Client: A phenylalanine in a loop of bacterial ribosome-binding factor A sits at the centre of the site my nanobody covers.

The target sequence is: MSQGSRRERVADLLRSELSELLTRTVKDPGLGFVTLTRVDLTADLQHARVYYTCIGDQQACQNSAKALERAAPFLRRQIGKRLHLKRIPELRFNFDESIGHHERIQELLDGLGLSAQANQATLNDDDAE

The starting nanobody is: QVQLQESGGGLVQAGGSLRLSCAKSGRSFIIITMGWFRQAPGKEREFVAAIRWNDGSTNYADSVKGRFTILRDKGMNTAYLQMNSLEPEDTAVYYCAALVYDPDTGDQYVFWGQGTQVTVSS

Predicted complex (target, then binder):
Amino acid sequence: MSQGSRRERVADLLRSELSELLTRTVKDPGLGFVTLTRVDLTADLQHARVYYTCIGDQQACQNSAKALERAAPFLRRQIGKRLHLKRIPELRFNFDESIGHHERIQELLDGLGLSAQANQATLNDDDAE
Amino acid sequence: QVQLQESGGGLVQAGGSLRLSCAKSGRSFIIITMGWFRQAPGKEREFVAAIRWNDGSTNYADSVKGRFTILRDKGMNTAYLQMNSLEPEDTAVYYCAALVYDPDTGDQYVFWGQGTQVTVSS
Repeated sequence: MSQGSRRERVADLLRSELSELLTRTVKDPGLGFVTLTRVDLTADLQHARVYYTCIGDQQACQNSAKALERAAPFLRRQIGKRLHLKRIPELRFNFDESIGHHERIQELLDGLGLSAQANQATLNDDDAE
Repeated sequence: QVQLQESGGGLVQAGGSLRLSCAKSGRSFIIITMGWFRQAPGKEREFVAAIRWNDGSTNYADSVKGRFTILRDKGMNTAYLQMNSLEPEDTAVYYCAALVYDPDTGDQYVFWGQGTQVTVSS
């Protein structure tokens, strides 16, 4: 199995486990409407960039970012317990800019009343049809 | 499929009260957060209030703190927004949103309600 395939599997596992922890265990009202989209691991598996989107105005999304930052040490400890990794990656949360650009366009179209049903059918993180 | 059924809007005089409700149907997904956003004519959609499902903790926009209360009923998968001391500036379409989690895949989704008009007259 190539190194890249293992890295991708570990990254997917981290995304799933972090999503579950945010759902069931983290108790922080500032999280709001946060969705994890992907995880990028460094080749040495010592650092993980956890990408997320949020729904809300600028203040709500800033609160989400701060809540994720506060939760990061707890999340790292829980990941270590759950995955029994010899090296637990440091977690860094980054807003997913590729998703953010798409959502900004959708908000403009929604404001004009032109796009609701078609966009709902294509949304994979801010609406599941 | 998840659907959100909203109710409780209407016309009310300034100083009055309304209670919005939003019920989630569908049993396969777990609620993470429910809340409301609102959109007044000519303005962008703005955050109003949210409640985390696991512990009931709440978050409010500054403009509604002390006047609005968000509550949940876990057994009914329903959120409520109690709106007191309503002002004409609260006039908007209020949209319920639910962030949910599929425990089988780890995927998260946001669902939106159809929107409920709230009109506060002077």

What surrounds that phenylalanine?

Consultant: It is target Phe33, and the binder gathers Thr33, Phe37, Ala97 and Leu99 around it. CDR2 meets the preceding stretch of the target, while CDR3 lies against the helix bearing Arg15 through Thr23. All structures and outcomes here are computed predictions, with nothing measured in an assay. Numbering runs sequentially along each chain and follows no antibody scheme.

Client: What does phenylalanine in place of Gly35, in CDR1, do?

Consultant: It is predicted to be strongly deleterious. Gly35 only grazes target Phe33, and the mutant has no reliable placement on the target. There may be too little room for a ring here.

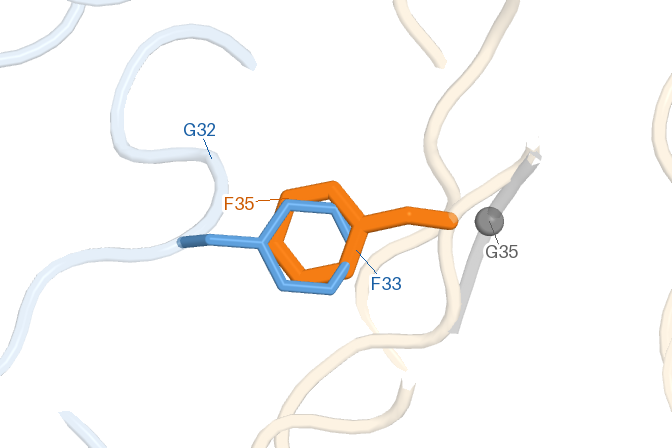
Phenylalanine in place of Gly35 near target Gly32 and Phe33, with the old residue gray, the new one orange and the target blue. Only one of the repeated predictions is pictured each time, with dashes for its possible hydrogen bonds; the description keeps to bonds found in a majority of the models.

Client: And phenylalanine in place of Tyr101, in CDR3?

Consultant: That is predicted to be highly beneficial, and it becomes the running best. Either ring rests on Ser19, Glu20 and Thr23 of the target helix. Elsewhere, binder Ile30 now reaches target Thr23, and binder Gln108 gains a hydrogen bond to the backbone of target Val34. Removing the hydroxyl may let the ring settle without the cost of stripping water from a polar group.

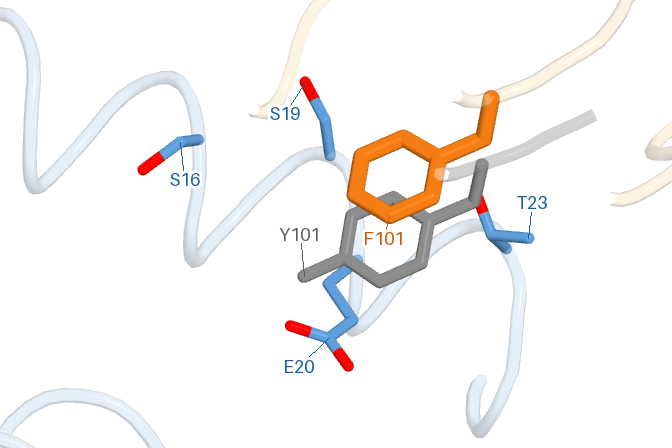
Phenylalanine in place of Tyr101, with target Ser16, Ser19, Glu20 and Thr23.

Client: Building on that, what about arginine in place of Gly35 with phenylalanine in place of Leu99, in CDR3?

Consultant: The pair is predicted to be severely deleterious. Both original residues border target Phe33, and the mutant finds no dependable binding position. Crowding is plausible, though neither mutation can be blamed alone.

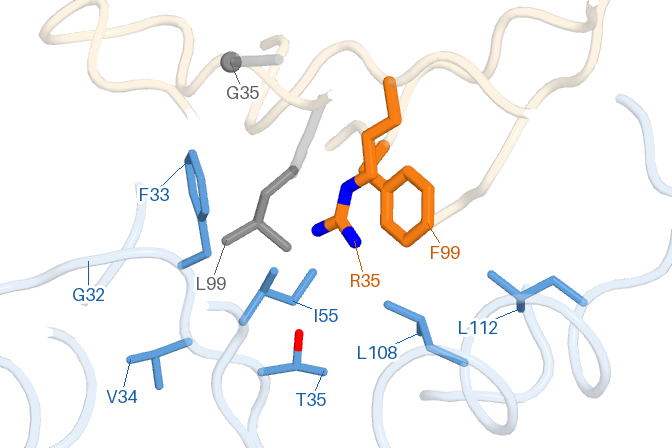
Arginine in place of Gly35 and phenylalanine in place of Leu99, with target residues including Phe33, Val34 and Ile55.

Client: How does alanine in place of Phe101 fare?

Consultant: It is predicted to be deleterious by a wide margin. Alanine keeps none of the ring's steady contacts with the target helix. The binder shifts, its Ile30 leaves target Thr23, and its Glu46 approaches the like charge of target Asp57. A methyl group seems too small to hold CDR3 against the helix.

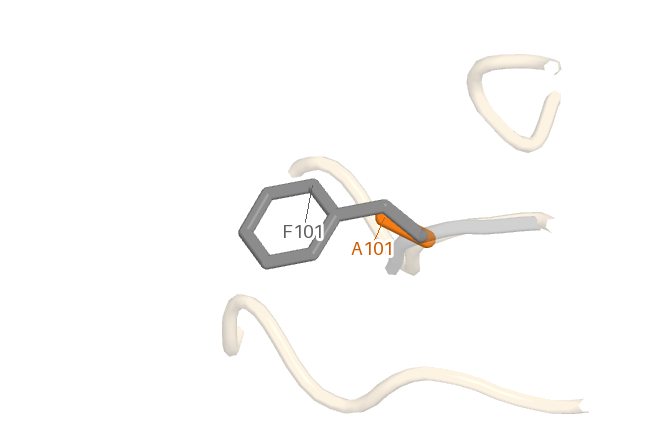
Alanine in place of Phe101 in the binder's CDR3.

Client: What about tryptophan in place of Arg52, in CDR2?

Consultant: This mutant is predicted to be strongly deleterious. Arg52 hydrogen-bonds to the backbone of target Leu22 and Val26 and leans on Leu31, whereas the mutant cannot be placed with confidence. A rigid indole probably cannot reproduce arginine's reach and its several hydrogen-bond donors.

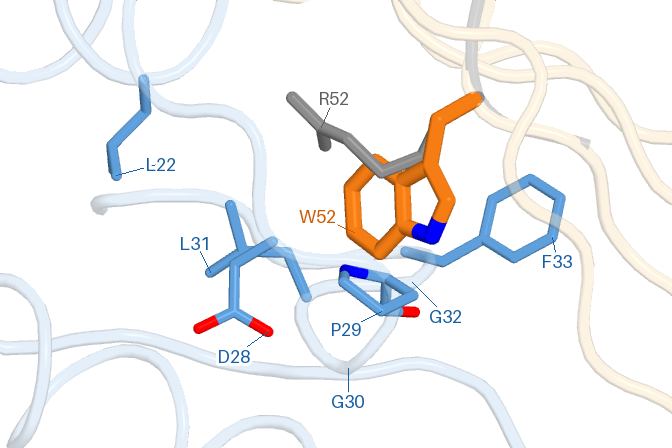
Tryptophan in place of Arg52, with target residues including Leu22, Pro29 and Leu31.

Client: Suppose CDR3 takes tyrosine in place of Gly106 and aspartate in place of Tyr109.

Consultant: Together they are predicted to be highly deleterious, leaving the binding geometry uncertain. The backbone of Gly106 hydrogen-bonds to target Arg15, while binder Tyr109 has no consistent partner on the target. Either mutation might distort the loop, but the contacts cannot say which.

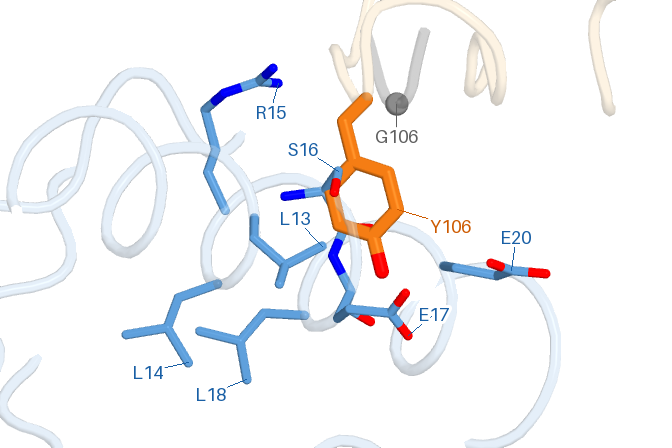
Tyrosine in place of Gly106, beside the target helix around Arg15 and Ser16.

Client: And tyrosine in place of Ile30, in CDR1, with isoleucine in place of Phe101?

Consultant: That combination is predicted to be sharply deleterious. Both original side chains touch target Thr23, and no trustworthy complex emerges for the mutant. Both replacements are largely hydrophobic, which suggests that shape matters on this patch too.

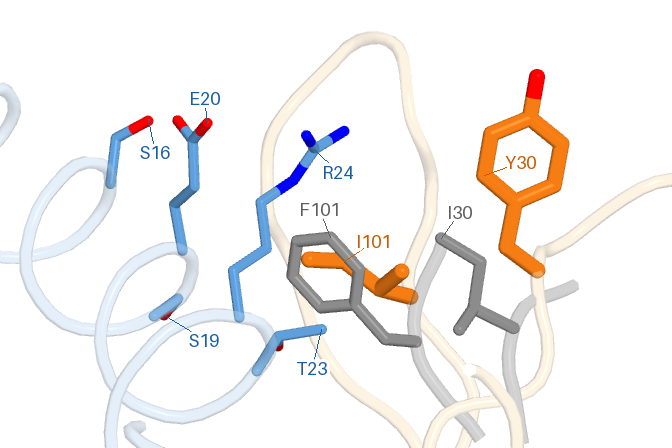
Tyrosine in place of Ile30 and isoleucine in place of Phe101, with target Ser19, Glu20, Thr23 and Arg24.

Client: What of glutamine in place of Leu99 with valine in place of Phe101?

Consultant: These are also predicted to be strongly deleterious, with no clear seat for the binder. Glutamine puts a polar amide where leucine meets target Phe33, and valine offers the helix less surface than a ring. Either could be responsible.

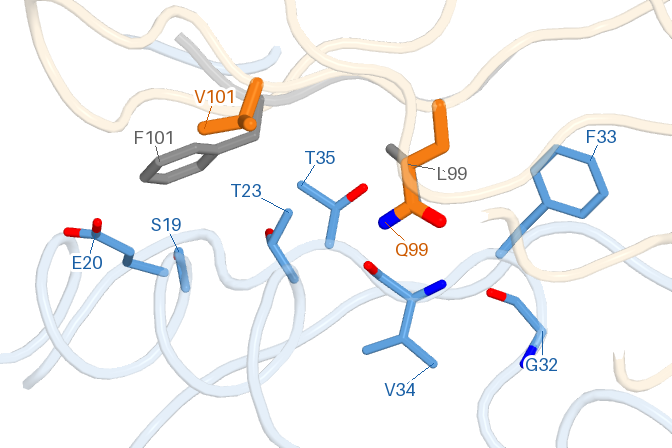
Glutamine in place of Leu99 and valine in place of Phe101, with target residues including Ser19, Thr23 and Phe33.

Client: What does glutamine in place of Phe101 do by itself?

Consultant: It is predicted to be severely deleterious. Of the ring's partners on the target, glutamine only brushes Thr23. The binder moves, losing the hydrogen bonds from its Asn54 to target Val26 and from its Gly106 to target Arg15. A flexible polar chain appears a poor substitute for a flat nonpolar face.

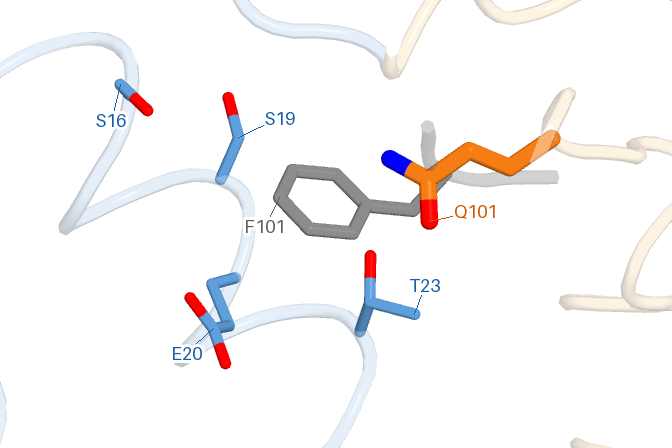
Glutamine in place of Phe101, with target Ser16, Ser19, Glu20 and Thr23.

Client: Consider tyrosine in place of Asn54, in CDR2, with glutamate in place of Asp107, in CDR3.

Consultant: The mutant is predicted to be highly deleterious. Glutamate keeps the salt bridge to target Arg15. Tyrosine gives up asparagine's hydrogen bonds to the backbone of target Thr23 and Val26 and lies against Lys27 as the binder shifts. Those lost bonds are the likelier cause, though the mutations are not separated.

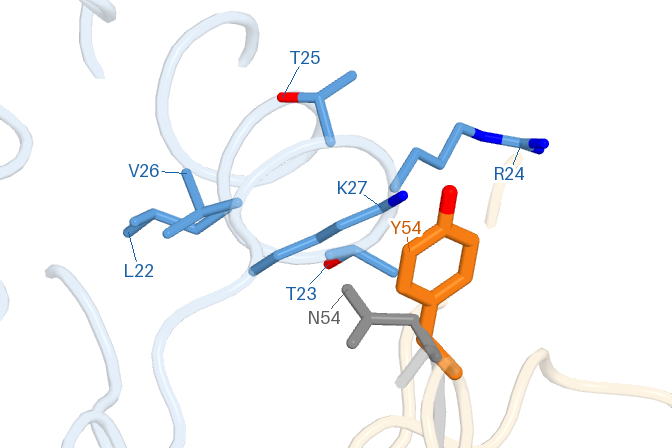
Tyrosine in place of Asn54, with target Leu22 through Lys27.

Client: How about histidine in place of Phe101?

Consultant: It is predicted to be strongly deleterious. Histidine still touches target Ser19 and Thr23, even hydrogen-bonding to the latter, but no longer covers Glu20. Binder Gln108 also loses its contact with target Ser19 and its bond to Val34. Taken with tyrosine, this suggests that the position prefers a ring without polar groups.

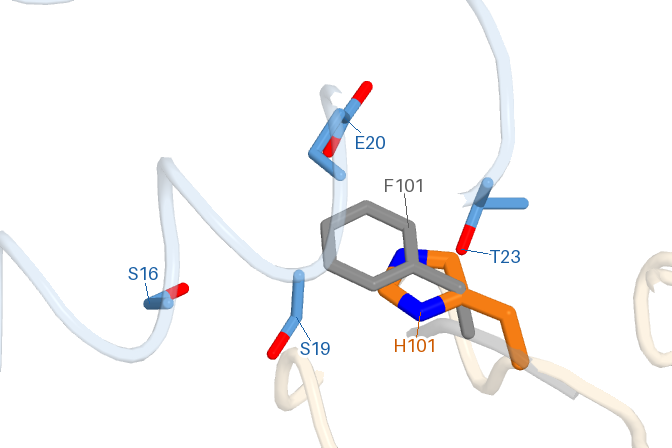
Histidine in place of Phe101, with target Ser16, Ser19, Glu20 and Thr23.

Client: And tyrosine in place of Gly35 with glutamate in place of Gly106?

Consultant: They are predicted to be deleterious to a large degree. The binder adopts a different orientation, with Tyr35 against target Asp28 and Pro29 and Glu106 in a salt bridge with target Lys81. The glycines sit by target Phe33 and Arg15, so the new contacts apparently fail to repay the loss of that arrangement.

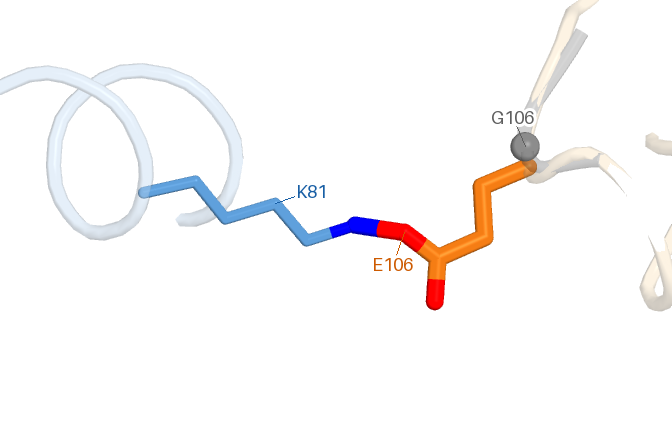
Glutamate in place of Gly106, with target Lys81.

Client: What happens with valine in place of Leu99?

Consultant: It is predicted to be deleterious, though less severely. Valine still meets target Phe33, and binder Phe47 joins it there, but binder Gln108 loses its bond to the backbone of target Val34. Leucine's extra length may fill the space better.

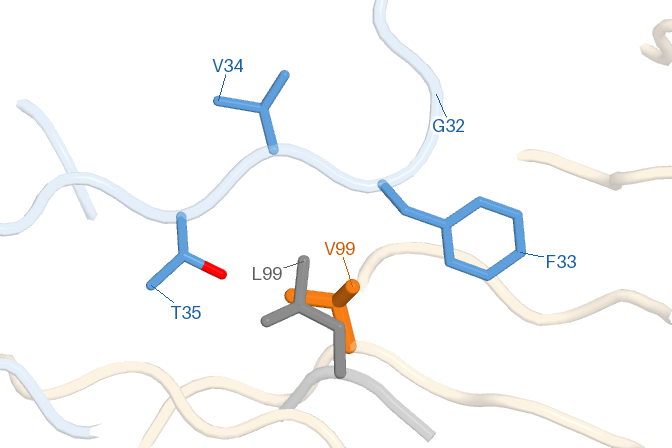
Valine in place of Leu99, with target Gly32 through Thr35.

Client: What about methionine in place of Gln108 and isoleucine in place of Val110, both in CDR3?

Consultant: This pair is predicted to be beneficial, and both join Phe101 in the running best. Methionine gives up glutamine's hydrogen bonds to the backbone of target Val34 and Leu36, keeps its contacts with Ser19 and Thr35, and reaches Leu22. Isoleucine rests on target Ile55, as valine does. Added nonpolar packing may outweigh the lost bonds, but the credit belongs to the pair.

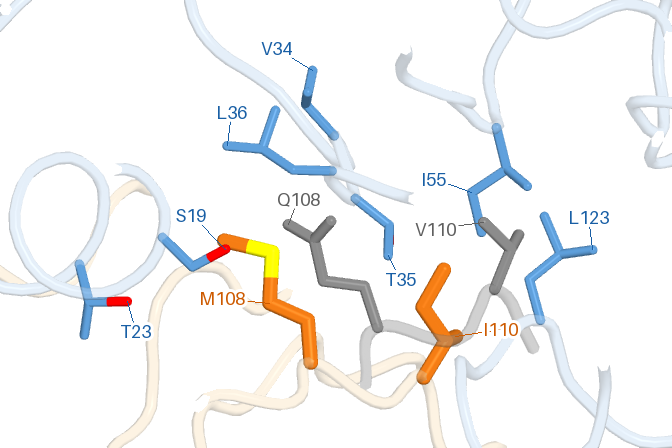
Methionine in place of Gln108 and isoleucine in place of Val110, with target residues including Ser19, Thr35 and Ile55.

Client: From there, what about leucine in place of Arg52 with methionine in place of Leu99?

Consultant: That is predicted to be strongly deleterious. Met99 preserves the contacts with target Phe33 and Val34. Leu52 cannot make arginine's hydrogen bonds and lies instead along target Lys27, Asp28 and Pro29. The binder shifts, and its Asn54 trades a bond to target Val26 for one to Arg24. Given the tryptophan mutant, losing arginine is the more probable cause.

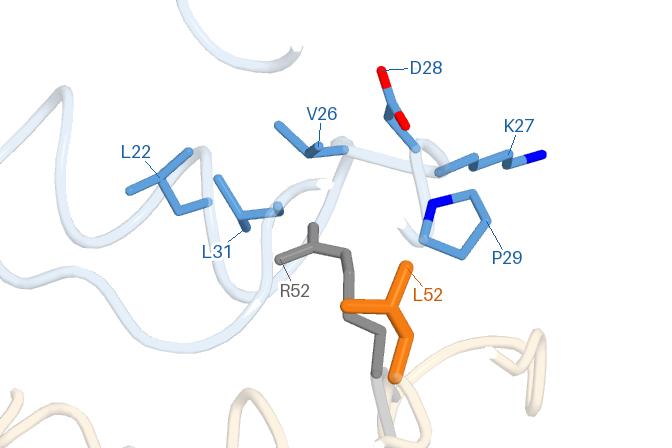
Leucine in place of Arg52, with target Leu22, Val26 through Pro29, and Leu31.

Client: And valine in place of Ile32, in CDR1?

Consultant: It is predicted to be beneficial and is carried into the running best. Both side chains sit against target Thr23, so the contacts do not explain the gain.

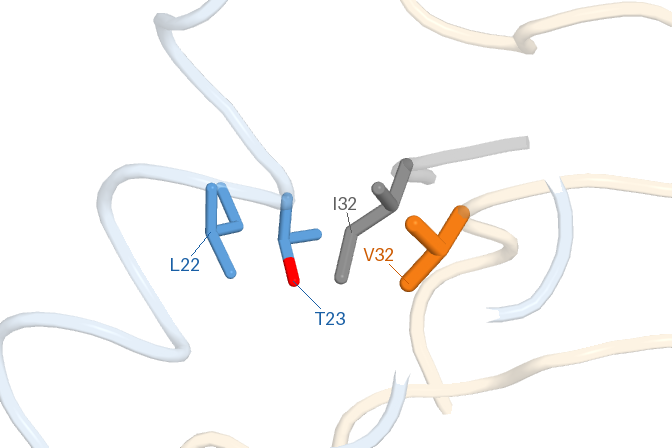
Valine in place of Ile32, with target Leu22 and Thr23.

Client: What about lysine in place of Asp55, in CDR2, with asparagine in place of Thr105, in CDR3?

Consultant: The mutant is predicted to be neutral, so the running best stands. Position 55 stays against target Lys27 despite the charge reversal, and position 105 still only skims target Arg15 and Ser16. Charge pairing with that lysine seems to matter little.

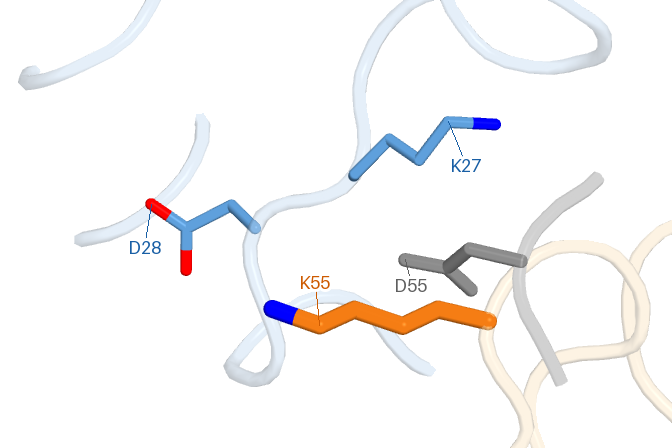
Lysine in place of Asp55, with target Lys27 and Asp28.

Client: Which design comes out best overall?

Consultant: The one carrying Val32, Phe101, Met108 and Ile110. It is predicted to be far better than the start, and its interface is modelled with confidence.

Its sequence is: QVQLQESGGGLVQAGGSLRLSCAKSGRSFIIVTMGWFRQAPGKEREFVAAIRWNDGSTNYADSVKGRFTILRDKGMNTAYLQMNSLEPEDTAVYYCAALVFDPDTGDMYIFWGQGTQVTVSS

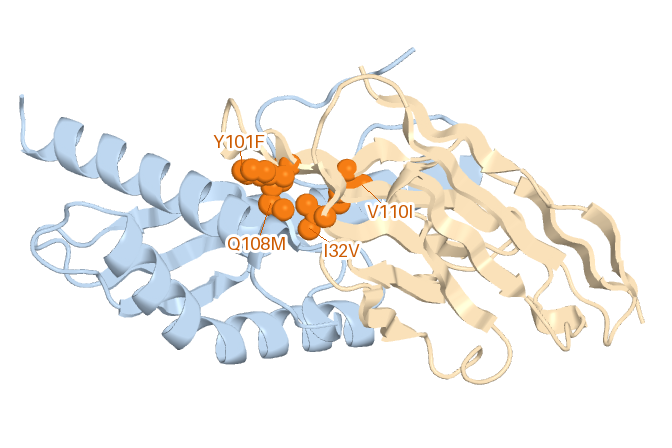
The whole final complex, with the target pale blue, the binder pale orange and the side chains that differ from the start as orange spheres.

Client: So what does this target want from a binder?

Consultant: Along the target helix, the predictions favor nonpolar side chains of the proper shape. Above all that means phenylalanine at binder position 101, with valine at 32 beside target Thr23. They also favor Met108 and Ile110 as a pair, facing target Thr35 and Ile55 respectively. Around target Phe33, they favor keeping binder Leu99 and Gly35, alongside the unvaried Thr33, Phe37 and Ala97.

The favored designs also keep their polar anchors: binder Arg52 and Asn54 bond to the target backbone, and binder Gly106 and Asp107 engage target Arg15. Of these, only Arg52 is tested alone. The predictions argue against bulk at position 35, small or polar residues at 101, and hydrophobic replacements at 52. A new hydrogen bond or salt bridge is no assurance of better predicted binding when it costs existing packing or moves the binder.